# Nanobody mutants against a fibrillin-domain protein from Rhodosorus marinus

The target is a plastid lipid-associated protein/fibrillin conserved domain-containing protein from Rhodosorus marinus.

Target sequence: MEGAFINPVWVTGLKDESSFVERSCRRVIMNASKAKRSSMLKEKVLVSLKGLEKGYGSVVVTDDQDDIIDDLVCDLEDENPEPSAEDSSFMVGRWKLLFTSSSLTRFQKGISGIHSLLPVGKSMDLEQVIEPEDFRSYLVEKVSYFGGALKGDALIDGRYKWLSSNRLSWMPDVLNLWFLRFQAESGWKALGAFRSLEVTYLDYELKIERGEVGQIYIWKRIE

Starting nanobody, numbered sequentially along the chain: QVQLQESGGGLVQAGGSLRLSCAASGRTDNLIWMGWFRQAPGKEREFVATVILPVSLLVYADFVKGRFTLSRDNAKNMVYLQMNSLKPEDTAVYYCGAVRLLISSGGLTGELYWGQGTQVTVSS

Here is the predicted structure of the unmutated complex.
Amino acid sequence: MEGAFINPVWVTGLKDESSFVERSCRRVIMNASKAKRSSMLKEKVLVSLKGLEKGYGSVVVTDDQDDIIDDLVCDLEDENPEPSAEDSSFMVGRWKLLFTSSSLTRFQKGISGIHSLLPVGKSMDLEQVIEPEDFRSYLVEKVSYFGGALKGDALIDGRYKWLSSNRLSWMPDVLNLWFLRFQAESGWKALGAFRSLEVTYLDYELKIERGEVGQIYIWKRIE
Amino acid sequence: QVQLQESGGGLVQAGGSLRLSCAASGRTDNLIWMGWFRQAPGKEREFVATVILPVSLLVYADFVKGRFTLSRDNAKNMVYLQMNSLKPEDTAVYYCGAVRLLISSGGLTGELYWGQGTQVTVSS
């Protein structure tokens, strides 16, 4: 969907030119107002996610909660400070999935099926690592088995490419868990969603992506 | 497609020992793990011990506290649970379990198999 809600830039008269910020008061005020509104909306989104299972949770999210989250996300997307994710250094880093509306992934269904490898397997968390060089990116599916007696990080290695300034494609290659190695394929259910994701909001702390049918992925930077 | 046959259960006095055996047969070509769970009356089935076959990783439940030792025949799909210093609270049906790995267009899937269980009763 059109994620390019362009806020008008207003120009106001200000004092002297040695303090351009003051002479561009509307521009400075609008920039400051956008930063304040963006920060406020981001906090509202984060608060709306408290108590909900993030992406892999067992907690049922009601239709009303989904609607509230979607409305808050739409408002935040209008205040996106990074118009081109491709050109933003903020993309690089390690991200933890806080929330997804994807029916293939949510409620601890996981993304690769690796959680079903051993009994009482659960997909506990999903992380994404985007590296600065060679277009490398990998997913880390954190799994628990035997009621927590055994834990592991399944690393799904791959490469990404930009389809547009805000649309990212990721192609998986290999899944590693301990010394186990499996060929990963983009045709695997939940991995298929990562073939085309649009970055609709990006700042240093938070990244929001939408899949081809509008499903939401909310990521928080962890370092 | 995988059959699991347990043996070695029975009645034993507290402080005694038992050795459980489990043999896997049938379509065993992609077994990822074999191990033991137990279920006492009125309780949920709980993990006891397992080996992650390709990497020979042994995992034990905390309550085992070194009293039980899991071993396997490397060339055969058999696992053994040596249970020592048995206590009345160890009384349960002990189930052998195994998972066979499948890889399909839908991703990775583990097929879980259980044996019929063997009763272990520890009298005081």

All structures and binding outcomes here are computed estimates, drawn from predicted interfaces; none has been measured.

## 1. P54F

Q: Pro54 sits in CDR2 of the nanobody, where it packs against the target's Leu180. The replacement P54F puts a large aromatic ring there. How does the mutant compare with the baseline, which is the starting design?

A: Predicted affinity decreases sharply, so the baseline stays as it was. Phe54 still packs against Leu180, which means the contacts alone don't explain the drop. A plausible inference is that the bulkier ring fits poorly in a space that suits compact proline.

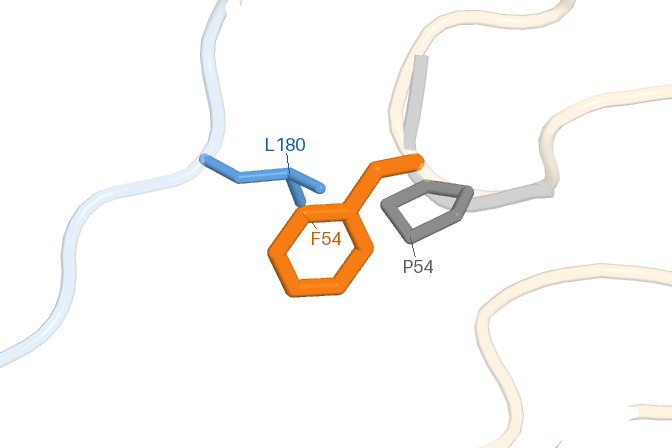
Close-up of P54F beside target Leu180, with the old side chain in gray, the new one in orange and the target in blue. In every panel, a dashed line is a polar contact in that particular model; the text counts only contacts that most of the models share.

## 2. I32W

Q: Ile32, in CDR1, packs against target Leu117. I32W exchanges this medium-sized aliphatic side chain for the largest aromatic one. What follows?

A: The mutant ranks lower than the baseline, which is kept. Trp32 actually reaches more of the target, touching Leu117, Leu180 and Phe182, but the modelled pose shifts. The likely cost is size: the extra bulk may be accommodated only by moving the nanobody from a better position.

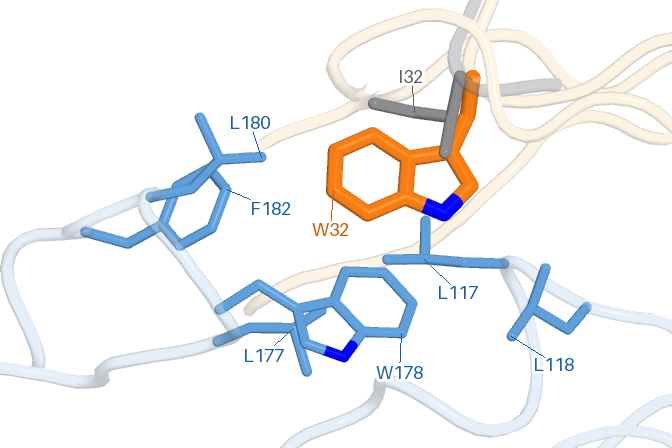
Close-up of I32W, with target residues Leu117, Leu180 and Phe182 among those drawn.

## 3. V99F

Q: Val99 belongs to CDR3 and rests on target Pro119. V99F keeps the side chain nonpolar but makes it larger and aromatic. Does the mutant move away from the baseline?

A: Hardly at all: predicted affinity is about level, and the baseline is retained. Phe99 leaves Pro119 for Leu117 and Leu118 as the pose shifts. Ile52 and Pro54 pick up target Phe179, while Ile32 loses Leu117, Phe37 loses Pro119 and Pro54 loses Leu180. These nonpolar gains and losses may roughly cancel.

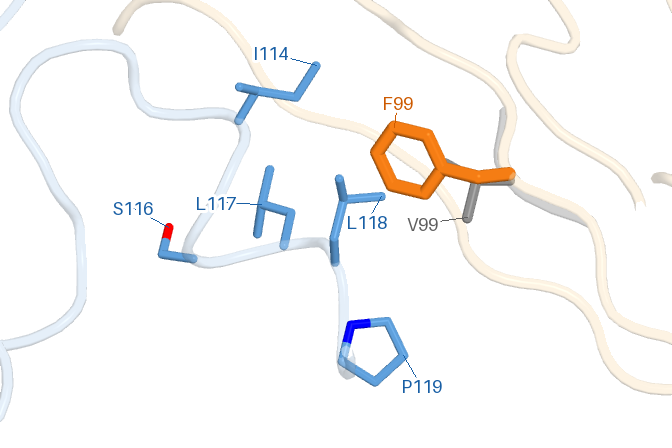
Close-up of V99F, with target residues Leu117, Leu118 and Pro119 among those drawn.

## 4. W33I

Q: Trp33 in CDR1 spreads over three target residues: Leu118, Pro119 and Phe146. W33I replaces the broad aromatic side chain with a smaller aliphatic one. What is the effect?

A: The modelled interaction gets weaker, and the baseline carries on unchanged. Ile33 keeps only Leu118. The pose shifts too, and CDR3 loses Leu108's packing on target Gly113 and the backbone hydrogen bond from Gly110 to Ser116. Isoleucine is probably too small to cover the surface that tryptophan covered.

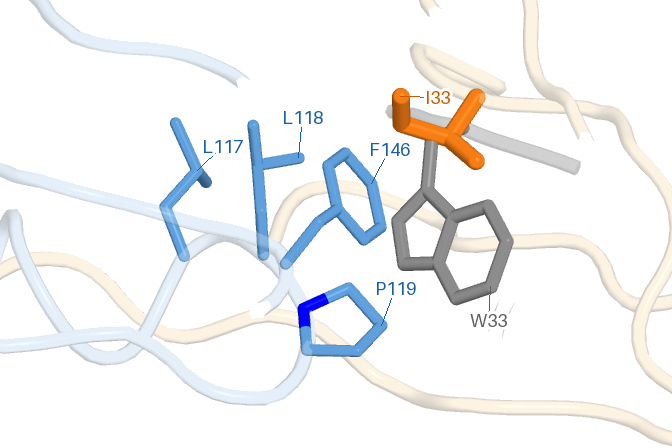
Close-up of W33I near target residues Leu117, Leu118, Pro119 and Phe146.

## 5. P54T and L112G

Q: Two replacements arrive together. P54T changes the CDR2 proline that packs on target Leu180, and L112G removes the side chain of a CDR3 leucine that only grazes target Pro119. How does the double mutant rank?

A: Below the baseline, which therefore remains in place. Thr54 makes only marginal contact with Leu180, Gly112 has no lasting contact with the target, and the pose shifts. Less nonpolar surface is a reasonable explanation, but the pair can't be split into separate contributions.

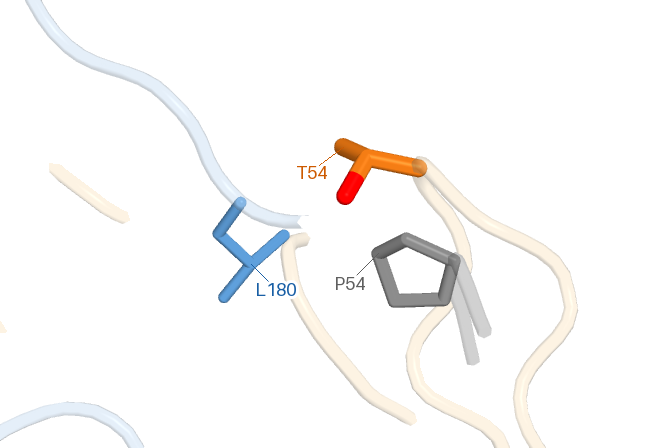
Close-up of P54T beside target Leu180.

## 6. T50Y

Q: Thr50, a small CDR2 residue, packs against target Phe146. T50Y installs a much larger aromatic side chain. Is the added size useful?

A: Predicted affinity is essentially unchanged, and the baseline holds. Tyr50 keeps Phe146 and adds Leu118 and Leu150, yet the pose shifts and neighbouring Val59 gives up its own packing on Leu150. The new contacts may partly replace old ones rather than add to them.

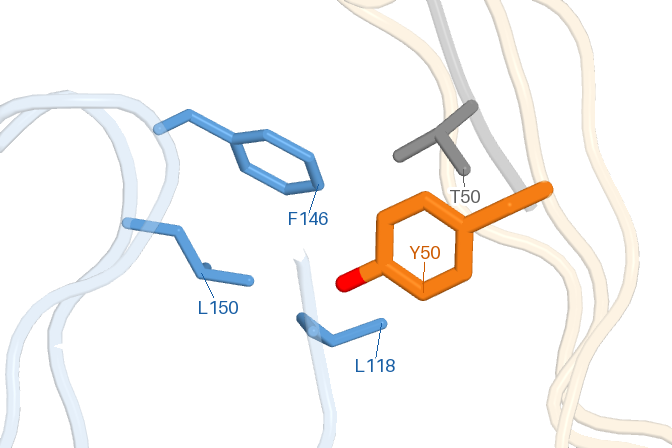
Close-up of T50Y with target residues Leu118, Phe146 and Leu150.

## 7. T50L and G107H

Q: Here T50L swaps the threonine on target Phe146 for a nonpolar leucine, while G107H gives a side chain to a CDR3 glycine lying lightly against target Ser112 and Trp188. What becomes of the mutant?

A: It ranks far lower, leaving the baseline as before. The model doesn't settle on a trustworthy placement for the nanobody, so no new contacts can be read for either residue. Histidine's bulk where glycine had none could be disruptive, but nothing here separates its effect from that of Leu50.

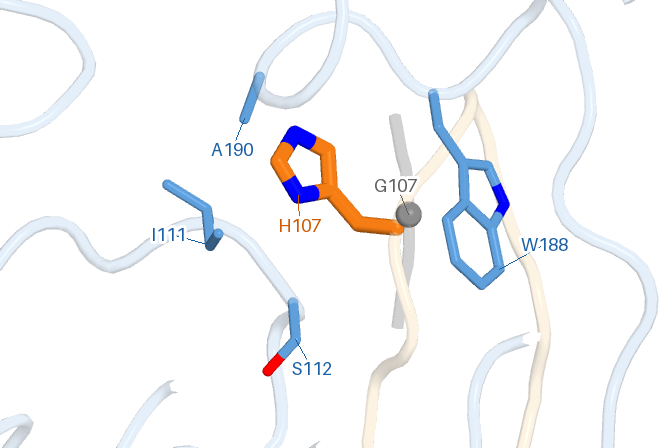
Close-up of G107H, with target residues Ser112 and Trp188 among those drawn.

## 8. I52H

Q: Ile52 lies in CDR2, packed against target Leu118 and Trp178. I52H substitutes a polar, ring-bearing side chain. Can histidine stand in for isoleucine?

A: Not according to the prediction: the modelled interaction becomes much weaker, and the baseline is kept. No reliable pose emerges, so the contacts of His52 are unknown. The probable reason is polarity, since histidine is a poor substitute for an aliphatic side chain among nonpolar neighbours.

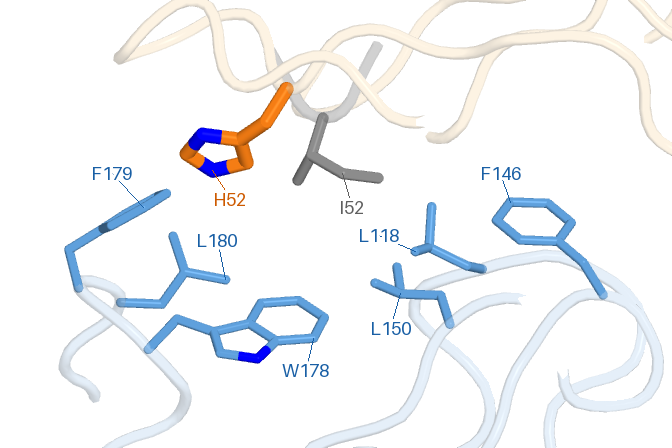
Close-up of I52H, with target residues Leu118, Trp178 and Phe179 among those drawn.

## 9. V55N and T109S

Q: Val55 in CDR2 packs on target Phe179 and Leu180; Thr109 in CDR3 lightly touches target Ser116. V55N makes the first position polar, and T109S trims the second while keeping its hydroxyl. Where does this double mutant land?

A: It ranks higher, and becomes the new baseline with both replacements. Asn55 retains Phe179 but drops Leu180, while Ser109 lightly touches Gly113, Ser116 and Leu117. The pose shifts, bringing Ile52 and Pro54 onto Phe179, although Gly110 loses its backbone hydrogen bond to Ser116. The added packing on Phe179 may help, but neither replacement can be credited alone.

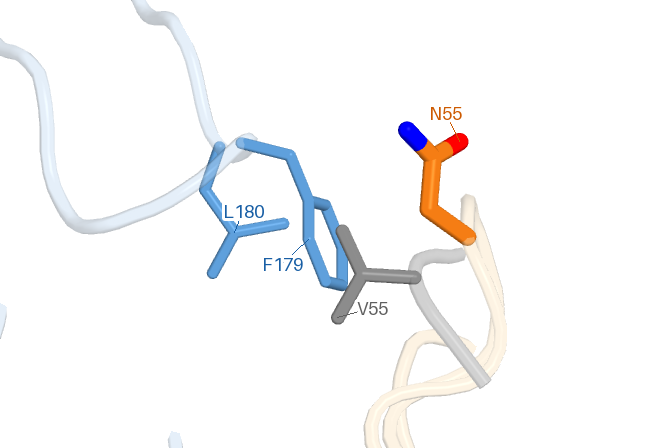
Close-up of V55N with target residues Phe179 and Leu180.

## 10. V99A and S105E

Q: In the new baseline, Val99 sits loosely against target Leu117 and Pro119, and Ser105, also in CDR3, shares a backbone-to-backbone hydrogen bond with target Lys189. V99A shortens the first side chain; S105E gives the second a negative charge. What does the pair do?

A: Predicted affinity decreases, so the baseline is not replaced. Ala99 just reaches Leu117. Glu105 lies lightly against Gly187, Trp188 and Lys189, but the backbone hydrogen bond is gone. Elsewhere, Leu57 loses Trp178 and Phe179, and Leu101 loses Leu117. Opposite charges on Glu105 and Lys189 evidently don't offset these losses in the model, though the share of each replacement is unknown.

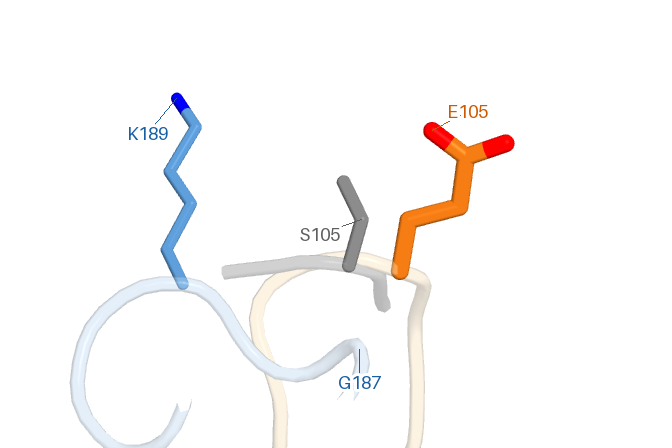
Close-up of S105E with target residues Gly187 and Lys189.

## 11. V99Q

Q: Val99 is changed again, this time alone. V99Q puts a longer, polar side chain where valine lightly touches target Leu117 and Pro119. Does polarity suit this spot?

A: The mutant falls far below the baseline, which stands. Gln99 does form a side-chain hydrogen bond to the backbone of target Ser116, and Ile103 gains packing on Phe182. Against that, Ile52 loses Phe179, and Leu57 loses both Trp178 and Phe179. A likely reason is that a polar side chain sits badly beside leucine and proline, and one hydrogen bond doesn't make up for it.

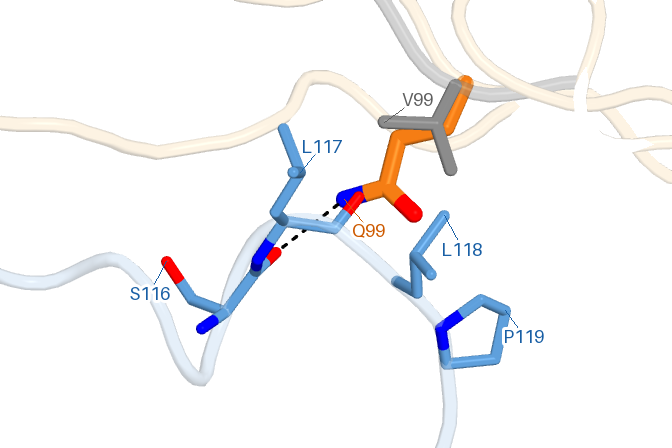
Close-up of V99Q with target residues Ser116, Leu117, Leu118 and Pro119.

## 12. L57I

Q: Leu57 in CDR2 packs against target Leu150, Trp178 and Phe179. L57I keeps the same atoms in a differently branched side chain. Is so subtle a replacement noticed?

A: Yes, the mutant ranks lower and the baseline persists. Ile57 holds Trp178 and Phe179 but lets go of Leu150, while Leu108 gains packing on Leu117. Since size and polarity barely change, the shape of the side chain is the natural suspect.

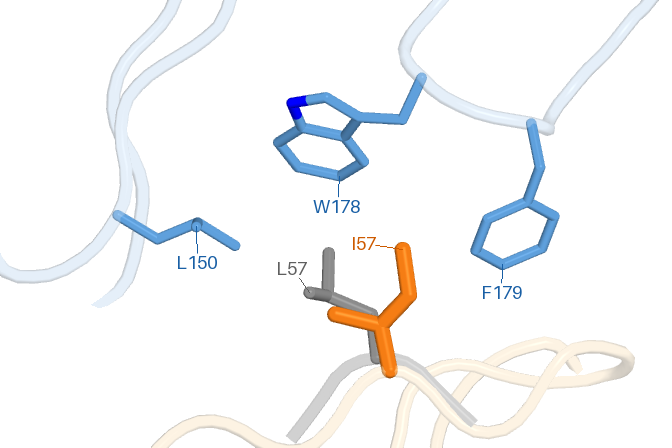
Close-up of L57I with target residues Leu150, Trp178 and Phe179.

## 13. T50W

Q: Thr50 still packs on target Phe146. T50W introduces the bulkiest natural side chain at this CDR2 position. How is it received?

A: The modelled interaction gets much weaker, and the baseline survives. Trp50 touches Leu118, Phe146 and Leu150, Ile52 adds Leu180, and Gly110 regains its backbone hydrogen bond to Ser116. In exchange, Trp33 loses Phe146, Pro54 loses Phe179 and Val59 loses Ala149. Tryptophan may simply be too large here, crowding neighbours off their own partners.

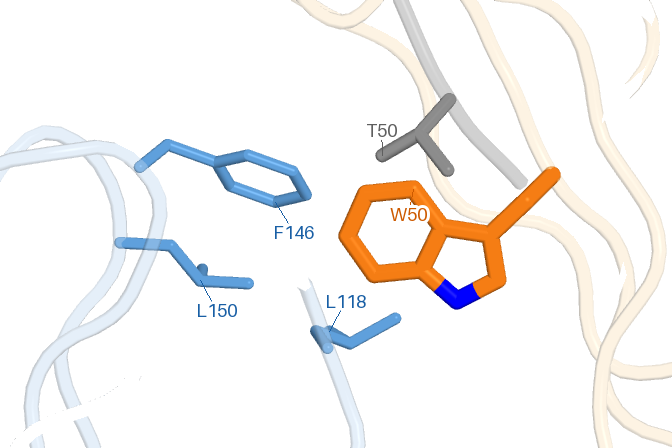
Close-up of T50W with target residues Leu118, Phe146 and Leu150.

## 14. L101Y

Q: Leu101, in CDR3, packs on target Leu117 and Phe182. L101Y replaces it with a larger aromatic side chain that carries a hydroxyl. What changes?

A: Very little in rank: the mutant is about equal to the baseline, which is kept. Tyr101 touches the same two residues. Trp33 gains a side-chain hydrogen bond to the backbone of Leu117 but loses Phe146, Leu108 gains Leu117, and both Phe47 and Val59 lose Ala149. The gains and losses plausibly balance.

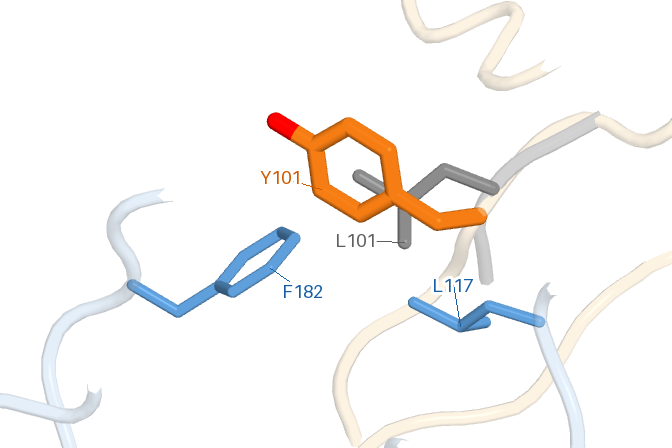
Close-up of L101Y with target residues Leu117 and Phe182.

## 15. G110H and L112I

Q: Gly110 lightly touches target Ser116 and Leu117, and Leu112 grazes target Pro119; both are in CDR3. G110H adds a sizeable side chain, and L112I changes the branching of another. What is the combined result?

A: Predicted affinity drops a long way, and the baseline remains. His110 packs on Ser116 and its side chain hydrogen-bonds to that residue's backbone; Ile112 touches Pro119 as lightly as leucine did. But Leu108 loses a backbone hydrogen bond to Ser116, and Leu57 loses Trp178 and Phe179. Histidine's bulk in place of glycine may disturb the loop, though the two replacements were not tested apart.

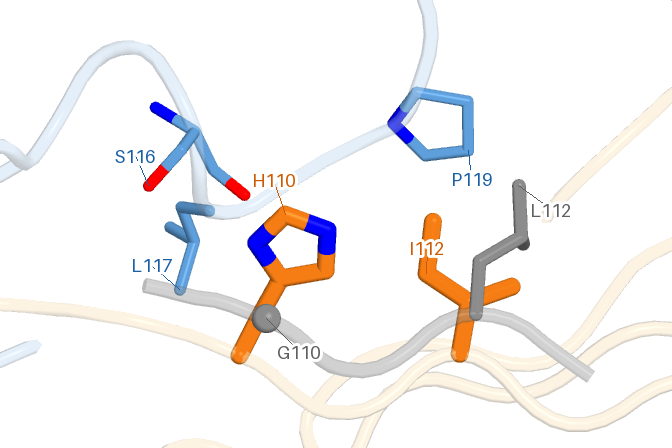
Close-up of G110H and L112I with target residues Ser116, Leu117 and Pro119.

## 16. L101P

Q: Position 101 is revisited, with leucine again packed on target Leu117 and Phe182. L101P brings in a compact, rigid residue. Where does it rank?

A: Higher than the baseline, so L101P joins V55N and T109S in a new one. Pro101 keeps Phe182 and releases Leu117, while Leu108 gains packing on Leu175. With one contact lost and one gained, the list doesn't clearly explain the improvement; proline's rigidity may help hold CDR3 in a favourable shape.

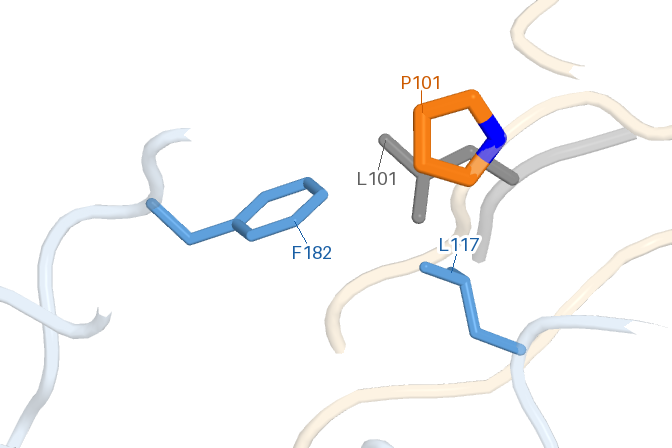
Close-up of L101P with target residues Leu117 and Phe182.

## 17. S109D

Q: Ser109 lightly touches target Gly113, Ser116 and Leu117. S109D places a negative charge at this CDR3 position. Does the charge matter?

A: Not noticeably: the mutant ranks about the same, and the baseline is unchanged. Asp109 makes the same light contacts, although Pro101 loses its packing on Phe182. None of the residues Asp109 touches is charged, so the new charge probably has little to pair with or clash against.

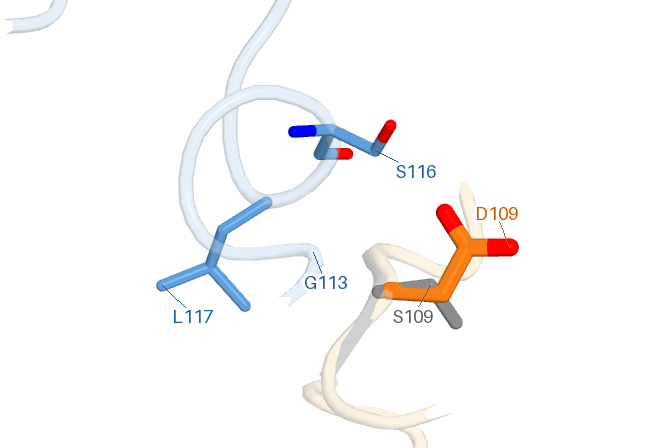
Close-up of S109D with target residues Gly113, Ser116 and Leu117.

## The best design and what this target wants

The overall best is the starting nanobody with V55N, T109S and L101P, predicted to rank far above the start.

Final sequence: QVQLQESGGGLVQAGGSLRLSCAASGRTDNLIWMGWFRQAPGKEREFVATVILPNSLLVYADFVKGRFTLSRDNAKNMVYLQMNSLKPEDTAVYYCGAVRPLISSGGLSGELYWGQGTQVTVSS

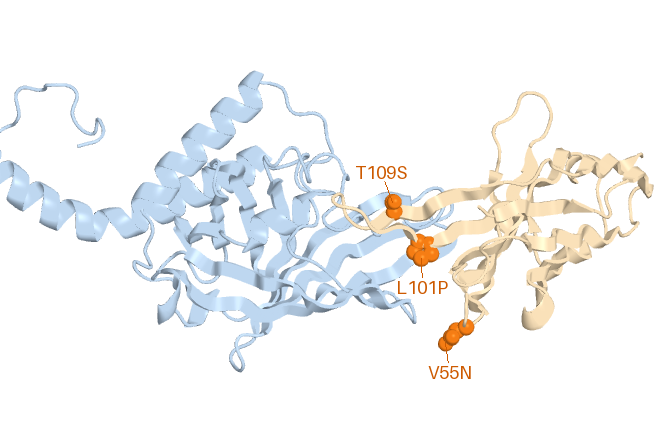
The whole final complex, with the target in pale blue, the binder in pale orange and the side chains that differ from the start as orange spheres.

The predictions favor a binder that covers a largely nonpolar surface, built around target residues Leu117, Leu118, Pro119, Phe146, Leu150, Trp178, Phe179 and Phe182. In CDR1, they favor aliphatic Ile32 over a bulkier tryptophan, and broad, aromatic Trp33 over isoleucine.

In CDR2, Ile52 should stay nonpolar, and Leu57 is preferred even to isoleucine. Position 54 suits compact proline: phenylalanine ranks far lower, and threonine also ranks lower, but only alongside L112G. Position 50 accepts threonine or tyrosine but not tryptophan; leucine was tried only with G107H, so its own effect is open. Asn55 is part of the best design, yet its benefit can't be separated from that of Ser109.

In CDR3, position 99 favors a nonpolar side chain, with valine and phenylalanine about equal and glutamine much worse. Proline is the best choice seen at 101, where tyrosine merely matches leucine. Position 109 tolerates serine or aspartate. Leu108 carries much of the loop's packing and a backbone hydrogen bond to target Ser112, but no replacement tests it. Keeping Ser105 and Gly110, whose backbones hydrogen-bond to target Lys189 and Ser116 in the final model, looks prudent; their replacements fared poorly, but always in company.

What to avoid, then, is polarity within the nonpolar patch, oversized side chains where space seems limited, and the assumption that more contacts mean stronger predicted binding. Trp32, Trp50 and Gln99 all gain contacts of their own and still rank lower.